# Nanobody mutations against a Campylobacter concisus periplasmic protein

The target was a periplasmic protein from Campylobacter concisus, possibly a single domain of it: MKKVLLFLAVIALNVSAVTSEEVEKSWDNMVNAMAEMRPVYTMKYANELRNQCLKGENCLACEKFIKIPIAAAGLAKFSDSKLGTKLLGMVESYANKIYDHGCHKIGCKAICDLAK

The starting nanobody, numbered sequentially rather than by an antibody scheme: QVQLQESGGGLVQTGGSLRLSCKASGRTSDIRSMAWSRQAPGKQREFVASINIRSGRTYYSGSVKGRFTVSRDNAKETVYLQMNDLKPEDSAVYYCAALSVYRRGGTLYVEDYWGRGTQVTVSS

The two are predicted to dock like this:
Amino acid sequence: MKKVLLFLAVIALNVSAVTSEEVEKSWDNMVNAMAEMRPVYTMKYANELRNQCLKGENCLACEKFIKIPIAAAGLAKFSDSKLGTKLLGMVESYANKIYDHGCHKIGCKAICDLAK
Amino acid sequence: QVQLQESGGGLVQTGGSLRLSCKASGRTSDIRSMAWSRQAPGKQREFVASINIRSGRTYYSGSVKGRFTVSRDNAKETVYLQMNDLKPEDSAVYYCAALSVYRRGGTLYVEDYWGRGTQVTVSS
């Protein structure tokens, strides 16, 4: 009875699980911060995407996180901030954790396919 | 989908002033920031100044801070670079650039656009 009520409460709130809408919002916030030349906010939202992947079960978060360097490709010419290099370094430094969690723990096909 | 056209370059004496303009056309509603970069012969292109289109926040390289001012027109489609106290080291081709957003396959991305450049020459 208690476990059933907790399960229903989690479903009803939908707040305890990372949704695809939340992931897309974090991604869009990161991209807009990039385009507005706001490196602190860009890193904040990139860290959000990392945490949404590693601490959740939503494969979209893991898929978005690994694509951050692609989204940042145009930034190098617009600022002294080195933001693109920082984003690439973050993704590279978490690559093994993202693969282990995304592929082996939660079974994300797109993440498993990266090893092929 | 964004076109940028610079104007206002030319020859000016050391200590003089010059104002560059950059007009954006096309999908200008997607532009989030605009910037100026420059390239002198034999050197790499370097960042000069940028402006966030919506907030008006500006950023400057150390070499131009205090001498150059970037600003925008209320129409949001033209940015300016006011260059004061010009030095021979400021001689370069000045490029206007824009960072915009676009959506492809449901995913939002940043894209950069560049103008053709305008020559600034500062004589001794």

All structures and effects on binding described here came from computational prediction, not from lab measurements.

## CDR1 and its neighbors in CDR2 and CDR3

The S33D/N52H/R57W variant's affinity was estimated to be far lower than that of its parent, the starting design. In the parent, S33 in CDR1 and N52 in CDR2 hydrogen-bonded to the backbone of target A35 and E36, respectively, while R57 sat near the like-charged target R38. The variant could not be placed reliably on the target. Removing that repulsion may have counted for less than disturbing two backbone bonds, but the three effects could not be separated.

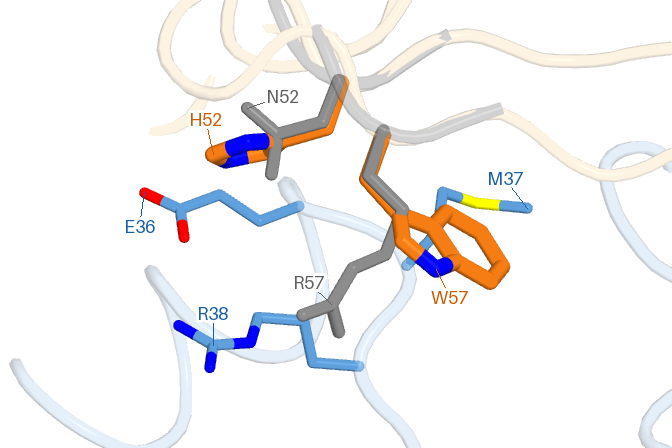
R57W and N52H overlaid on the parent's pose near target E36, M37 and R38, with old side chains in gray, new ones in orange and target residues in blue. The close-ups each come from a single predicted structure, whose polar contacts are dashed; the text follows the consensus of the predictions, so the two can differ.

With R32L/L99F/L108Y, the nanobody was predicted to bind much worse. Its R32 had hydrogen-bonded to target N32 and leaned on A35 and E36. In CDR3, L99 had touched target A35 and F78, and L108 had lain against D28 and V31 with its backbone bonded to W27. No dependable complex emerged, perhaps because a polar contact was removed while two larger rings had to be accommodated.

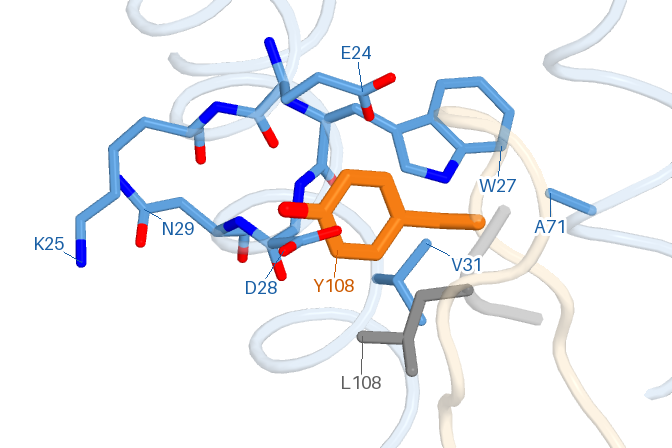
L108Y overlaid on the parent's pose, with target residues including W27, D28 and V31.

The R32N variant was expected to show much weaker binding than the parent. Its position on the target was uncertain, and this time a single mutation was responsible. Asparagine can form hydrogen bonds, but it probably lacked the reach to replace arginine's contacts with target N32, A35 and E36.

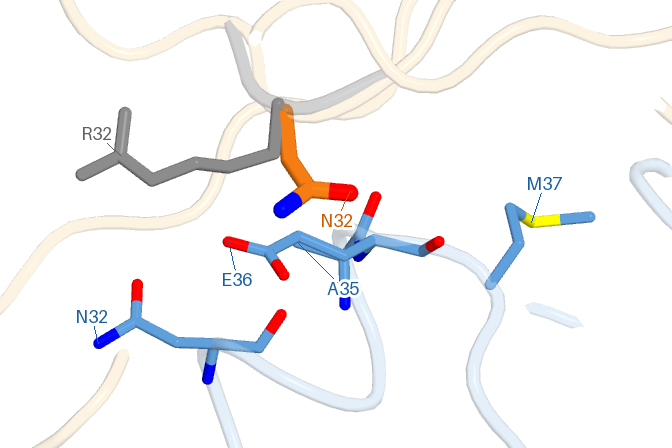
Binder mutation R32N overlaid on the parent's pose beside target N32, A35, E36 and M37.

R32T also made predicted binding far weaker, with no settled pose. Threonine is short, branched and uncharged, so it was an unlikely stand-in for arginine's bond to target N32. The starting interface seemed to depend heavily on R32.

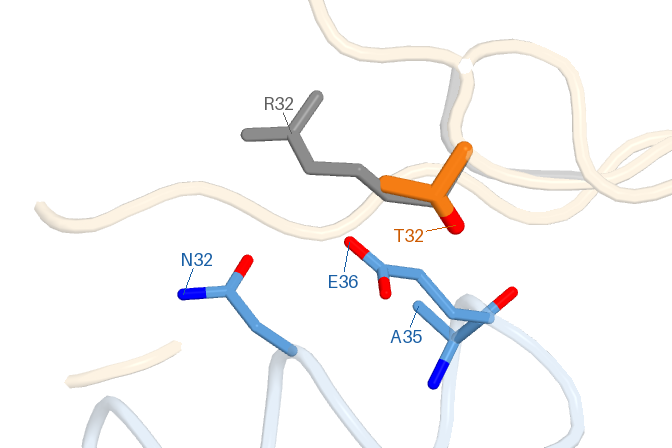
R32T overlaid on the parent's pose next to target N32, A35 and E36.

## CDR2 and the flanking contacts

For S50T/R103S/Y113D, estimated affinity fell far below the parent's. S50 in CDR2 had only grazed target M37, and Y113 in CDR3 had no consistent partner, but R103 had formed a salt bridge with target D28. Serine cannot supply that charge pair, which made R103S the obvious suspect, though an unproven one. The variant gave no trustworthy pose to inspect.

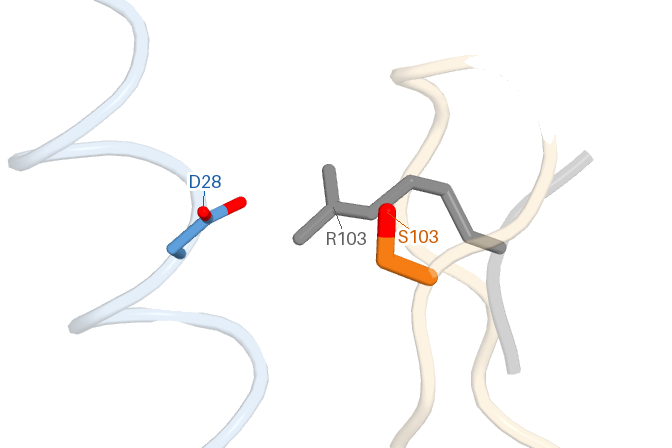
R103S overlaid on the parent's pose opposite target D28.

When R57E/Y59M was introduced, the nanobody was predicted to bind far less well. Glutamate could in principle have turned the repulsion from target R38 into an attraction, whereas methionine could not reproduce Y59's hydrogen bond to the target M37 backbone. The binding mode was unresolved, so any benefit from the charge swap remained hypothetical.

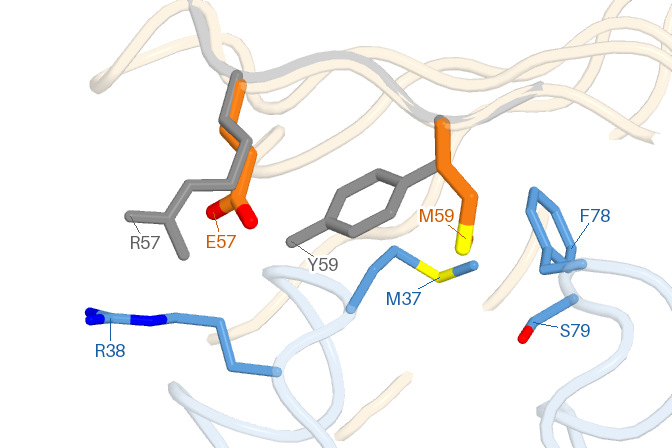
Y59M and R57E overlaid on the parent's pose near target M37, R38, F78 and S79.

The R32Y/Y113S variant was expected to bind much more weakly than the parent and had no reliable placement. Since Y113 made no lasting target contact, the loss of R32's interactions with target N32, A35 and E36 was the likelier cause. An indirect effect of Y113S on CDR3 was also possible.

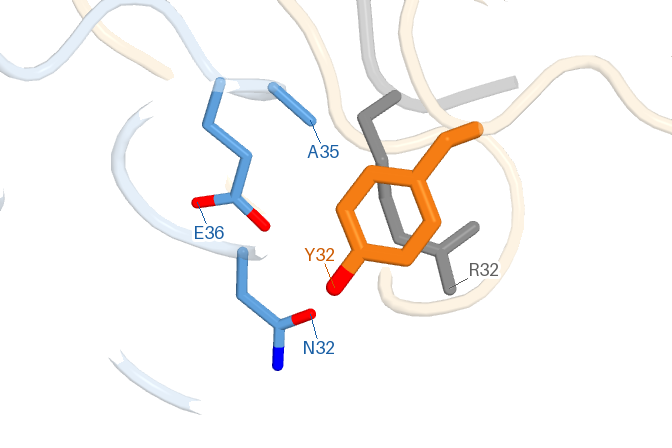
R32Y with target N32, A35 and E36.

S33G/R103G sharply weakened predicted binding. It removed both the serine that bonded to the target A35 backbone and the arginine that paired with target D28. Glycine replaces neither side chain and makes loops more flexible, which may explain why no well-defined complex was found.

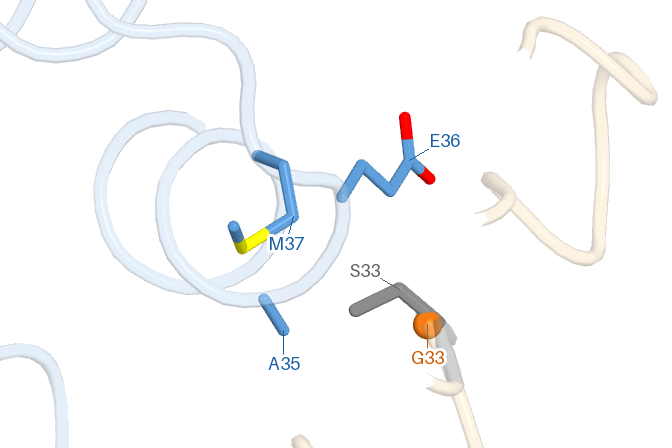
S33G overlaid on the parent's pose beside target A35, E36 and M37.

The affinity of Y59F/D112N was estimated to be well below the parent's, again a large drop without a credible pose. Phenylalanine kept the ring but lost the hydroxyl available to bond with the target M37 backbone. Asparagine kept the shape of D112, which rested against target F78 from CDR3, but lost its charge. That such conservative mutations cost so much suggested a fragile starting interface.

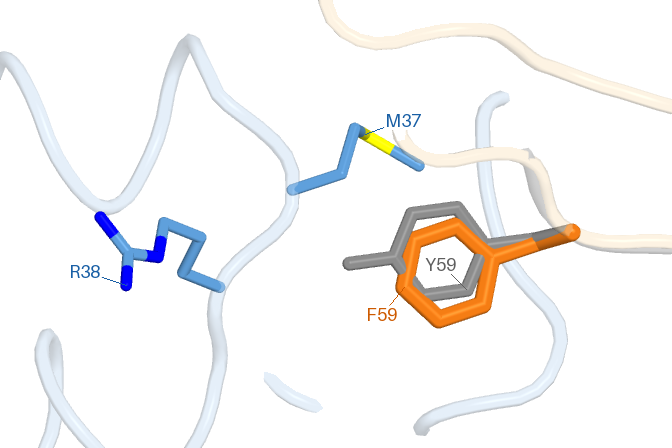
Y59F overlaid on the parent's pose near target M37 and R38.

## Around target D28 and N32

With A98F/L108E/Y113N, the nanobody was predicted to bind far worse. A98 in CDR3 had just brushed target F78, Y113 had no regular contact, and L108 had covered target D28 and V31. Glutamate beside D28 would invite repulsion, and phenylalanine at 98 might have crowded the loop. With no dependable pose, both remained guesses.

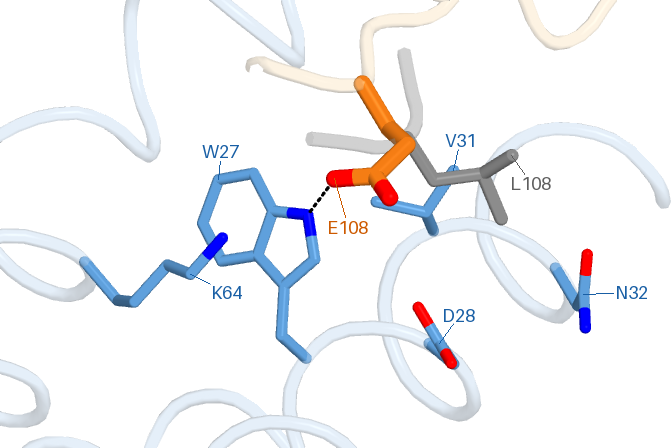
L108E with target W27, D28, V31, N32 and K64.

The R32E variant was expected to show far weaker binding than the parent, and its placement was likewise uncertain. It gave up arginine's contacts and put a negative charge at a position next to target E36, plausibly adding repulsion to the loss.

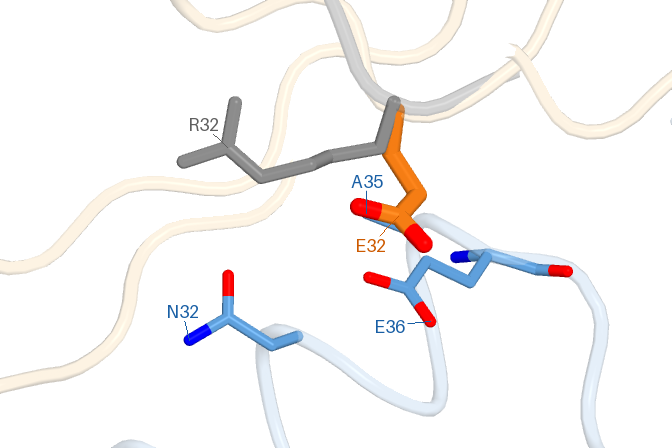
R32E overlaid on the parent's pose beside target N32, A35 and E36.

L108K made predicted binding stronger, and this variant became the parent. Lysine preserved the backbone hydrogen bond to target W27 and the contacts with D28 and V31, then added a hydrogen bond to target N32. Its hydrocarbon stem apparently did leucine's job while its amine reached a polar partner, and positive charge should suit the vicinity of D28. The gain came even though binder F47 lost contact with target F78, N52 stopped resting against E36, and Y59 lost its bond to M37.

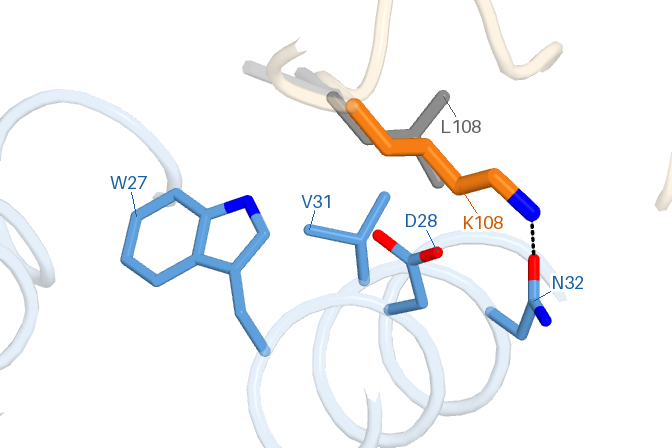
L108K with target W27, D28, V31 and N32.

The T107M variant's affinity was estimated to be lower than that of the L108K parent. Threonine at this CDR3 position had touched target W27 and hydrogen-bonded to K64. Methionine touched W27, K64 and K67, and binder V101 gained contact with target V31, but the hydrogen bond was gone. Extra nonpolar contact seemed a poor trade for a hydroxyl facing lysine.

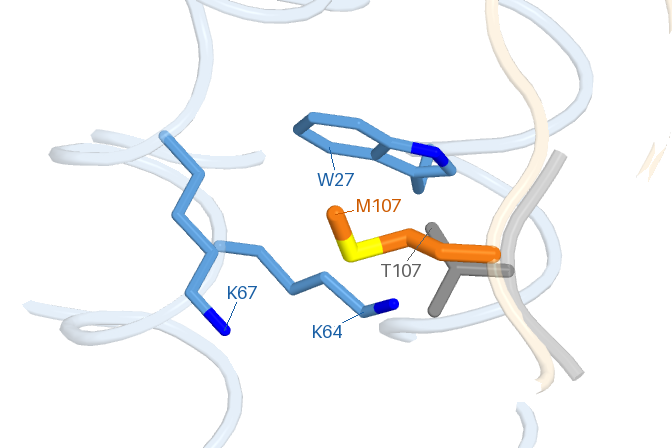
T107M with target W27, K64 and K67.

## The surface from target M34 to F78

With A35Q/L99R/V110P, the nanobody was predicted to bind better, and all three mutations were carried forward. Binder Q35 in CDR1 touched target F78, as alanine had. L99 had contacted target A35, M37, L75 and F78; arginine kept A35 and F78 and added a hydrogen bond to the M34 backbone. In CDR3, position 110 moved from target M34 and A35 to V31 and A71 on becoming proline, while framework W114 lost contact with target K77.

Arginine may have helped by pairing a long stem with a hydrogen-bonding tip, and proline may have stiffened the loop against a nonpolar patch. No mutation was tested alone, so the credit belonged to the set.

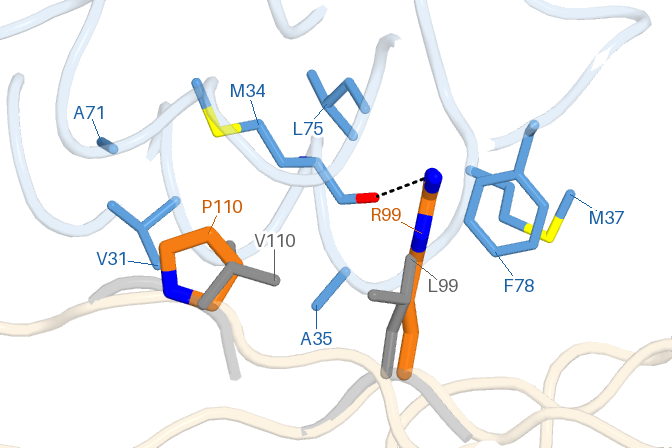
L99R and V110P with target V31, M34, A35, M37, A71, L75 and F78.

The S33Y/Q35Y/P110Y variant was expected to show much weaker binding than the new parent. S33 had bonded to the target A35 backbone and touched M37, Q35 had met F78, and P110 had fitted against V31 and A71. No reliable complex was obtained. Three tyrosines were probably too bulky for these close contacts.

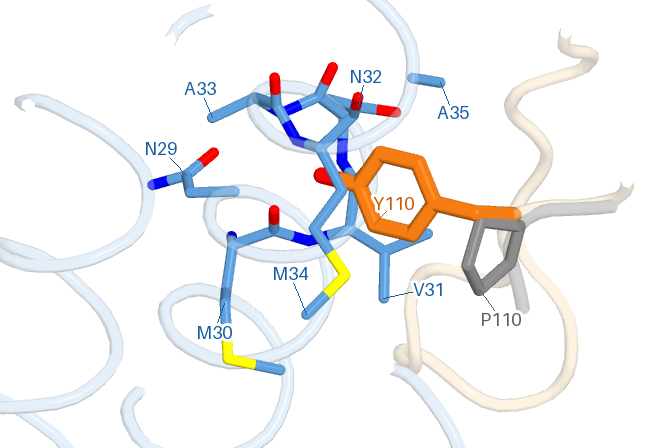
P110Y overlaid on the parent's pose along the target stretch from N29 to A35.

Q35A/S100V made predicted binding weaker. The restored alanine still touched target F78, while position 100 in CDR3 went from a marginal contact with target A35 to no stable contact. Binder F47 regained target F78 and Y59 regained its bond and contact with M37, but W114 came away from F78. Losing that aromatic contact may have mattered, although these mixed changes did not clearly explain the result.

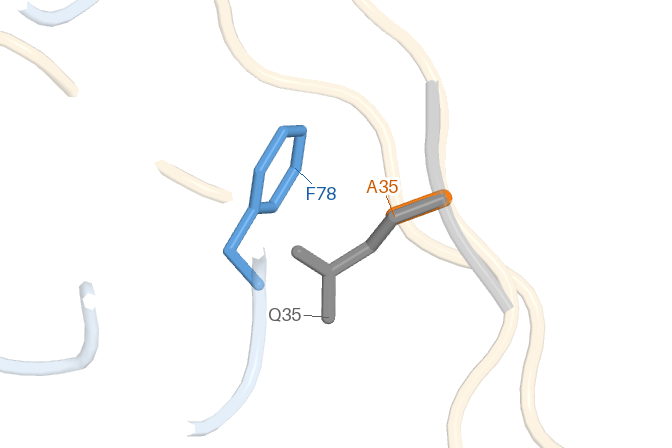
Q35A beside target F78, with the parent overlaid on the variant's pose.

## The CDR1 edge and the base of CDR3

The R32S/D112G variant's affinity was estimated to be higher than the parent's, and it became the next parent. By this stage R32 only rested against target A35 and E36, without its original bond to N32, and serine retained the A35 contact. G112 exchanged aspartate's contact with target F78 for a backbone-to-backbone hydrogen bond with G74. Binder Q35, F47 and R99 all gained contact with target M37.

Glycine may have let the two backbones approach more closely. Arginine at 32, whose replacement had been so costly earlier, may have become dispensable once K108 bonded to target N32. Neither mutation was isolated, so serine may have been merely tolerated.

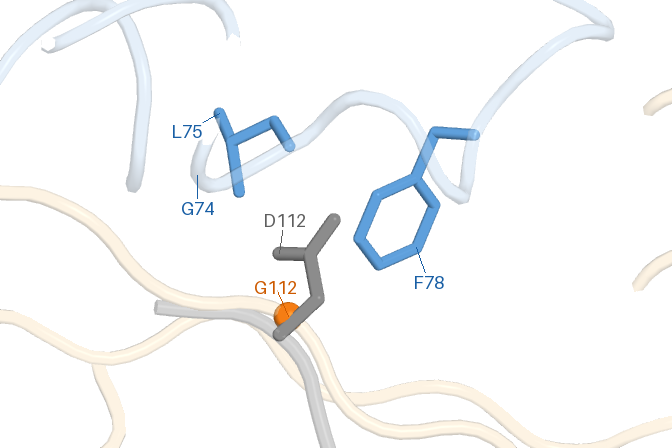
D112G with target G74, L75 and F78.

With S33G/E111V, the nanobody was predicted to bind worse. S33 had bonded to the target A35 backbone and touched E36 and M37, whereas glycine only skimmed A35. Position 111 in CDR3 hardly reached target G74 and L75 as either residue. Binder N52 gained a bond to the target E36 backbone, but G112 and W114 lost theirs to G74 and K77. The direct loss pointed to S33G, though E111V could have disturbed the neighboring backbone.

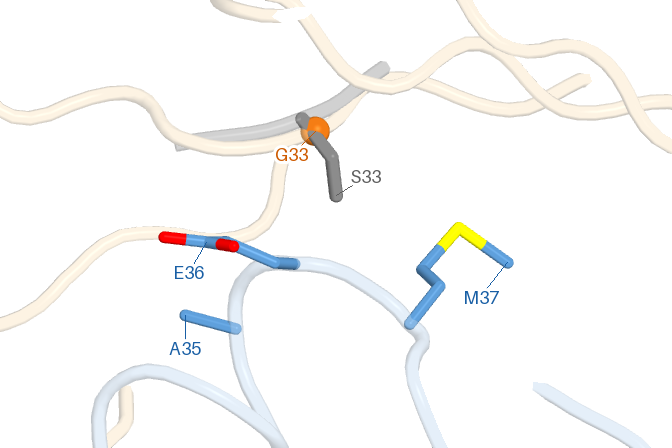
S33G with target A35, E36 and M37.

## The complete interface

The best design overall carried R32S/A35Q/L99R/L108K/V110P/D112G. It had a confidently modelled interface and was predicted to bind far better than the starting nanobody.

Its sequence was: QVQLQESGGGLVQTGGSLRLSCKASGRTSDISSMQWSRQAPGKQREFVASINIRSGRTYYSGSVKGRFTVSRDNAKETVYLQMNDLKPEDSAVYYCAARSVYRRGGTKYPEGYWGRGTQVTVSS

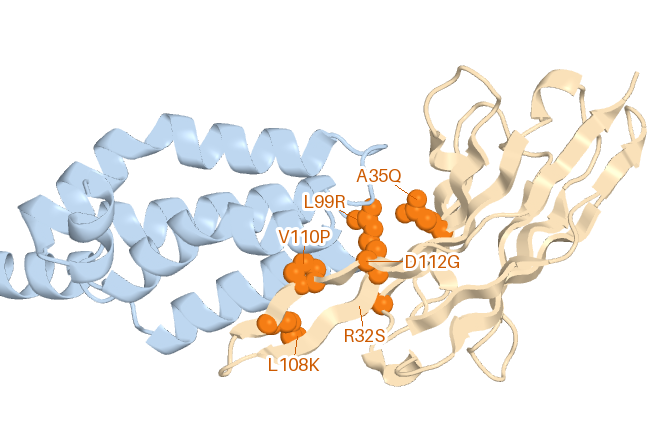
The whole final complex, with the target in pale blue, the binder in pale orange and side chains that differ from the start as orange spheres.

Along the target helix bearing W27, D28, V31 and N32, the predictions favored long, positive side chains: R103 for the salt bridge to D28, and K108 to cover V31 and bond to N32. Beside them, the hydroxyl of T107 suited target K64 better than methionine did.

In the center, they favored a small hydrogen-bonding residue at binder 33 against the target A35 backbone, with R99 reaching the M34 backbone and lying across M37, L75 and F78. Binder Q35, F47, A97 and W114 completed the cover over target M37 and F78. Compact, nonpolar P110 fitted among target V31, M34, A71 and L75, while G112 and W114 bonded to the backbone at G74 and K77. The support for Q35, R99, P110, S32 and G112 came only from combinations.

The predictions disfavored combinations that put bulky aromatics into these close contacts, stripped the side chain from 33 or 103, or placed an acid at 108. They also disfavored replacing R32 in the starting interface, where it supplied the bond to target N32. A small residue there was accepted only in a later design in which K108 made that bond.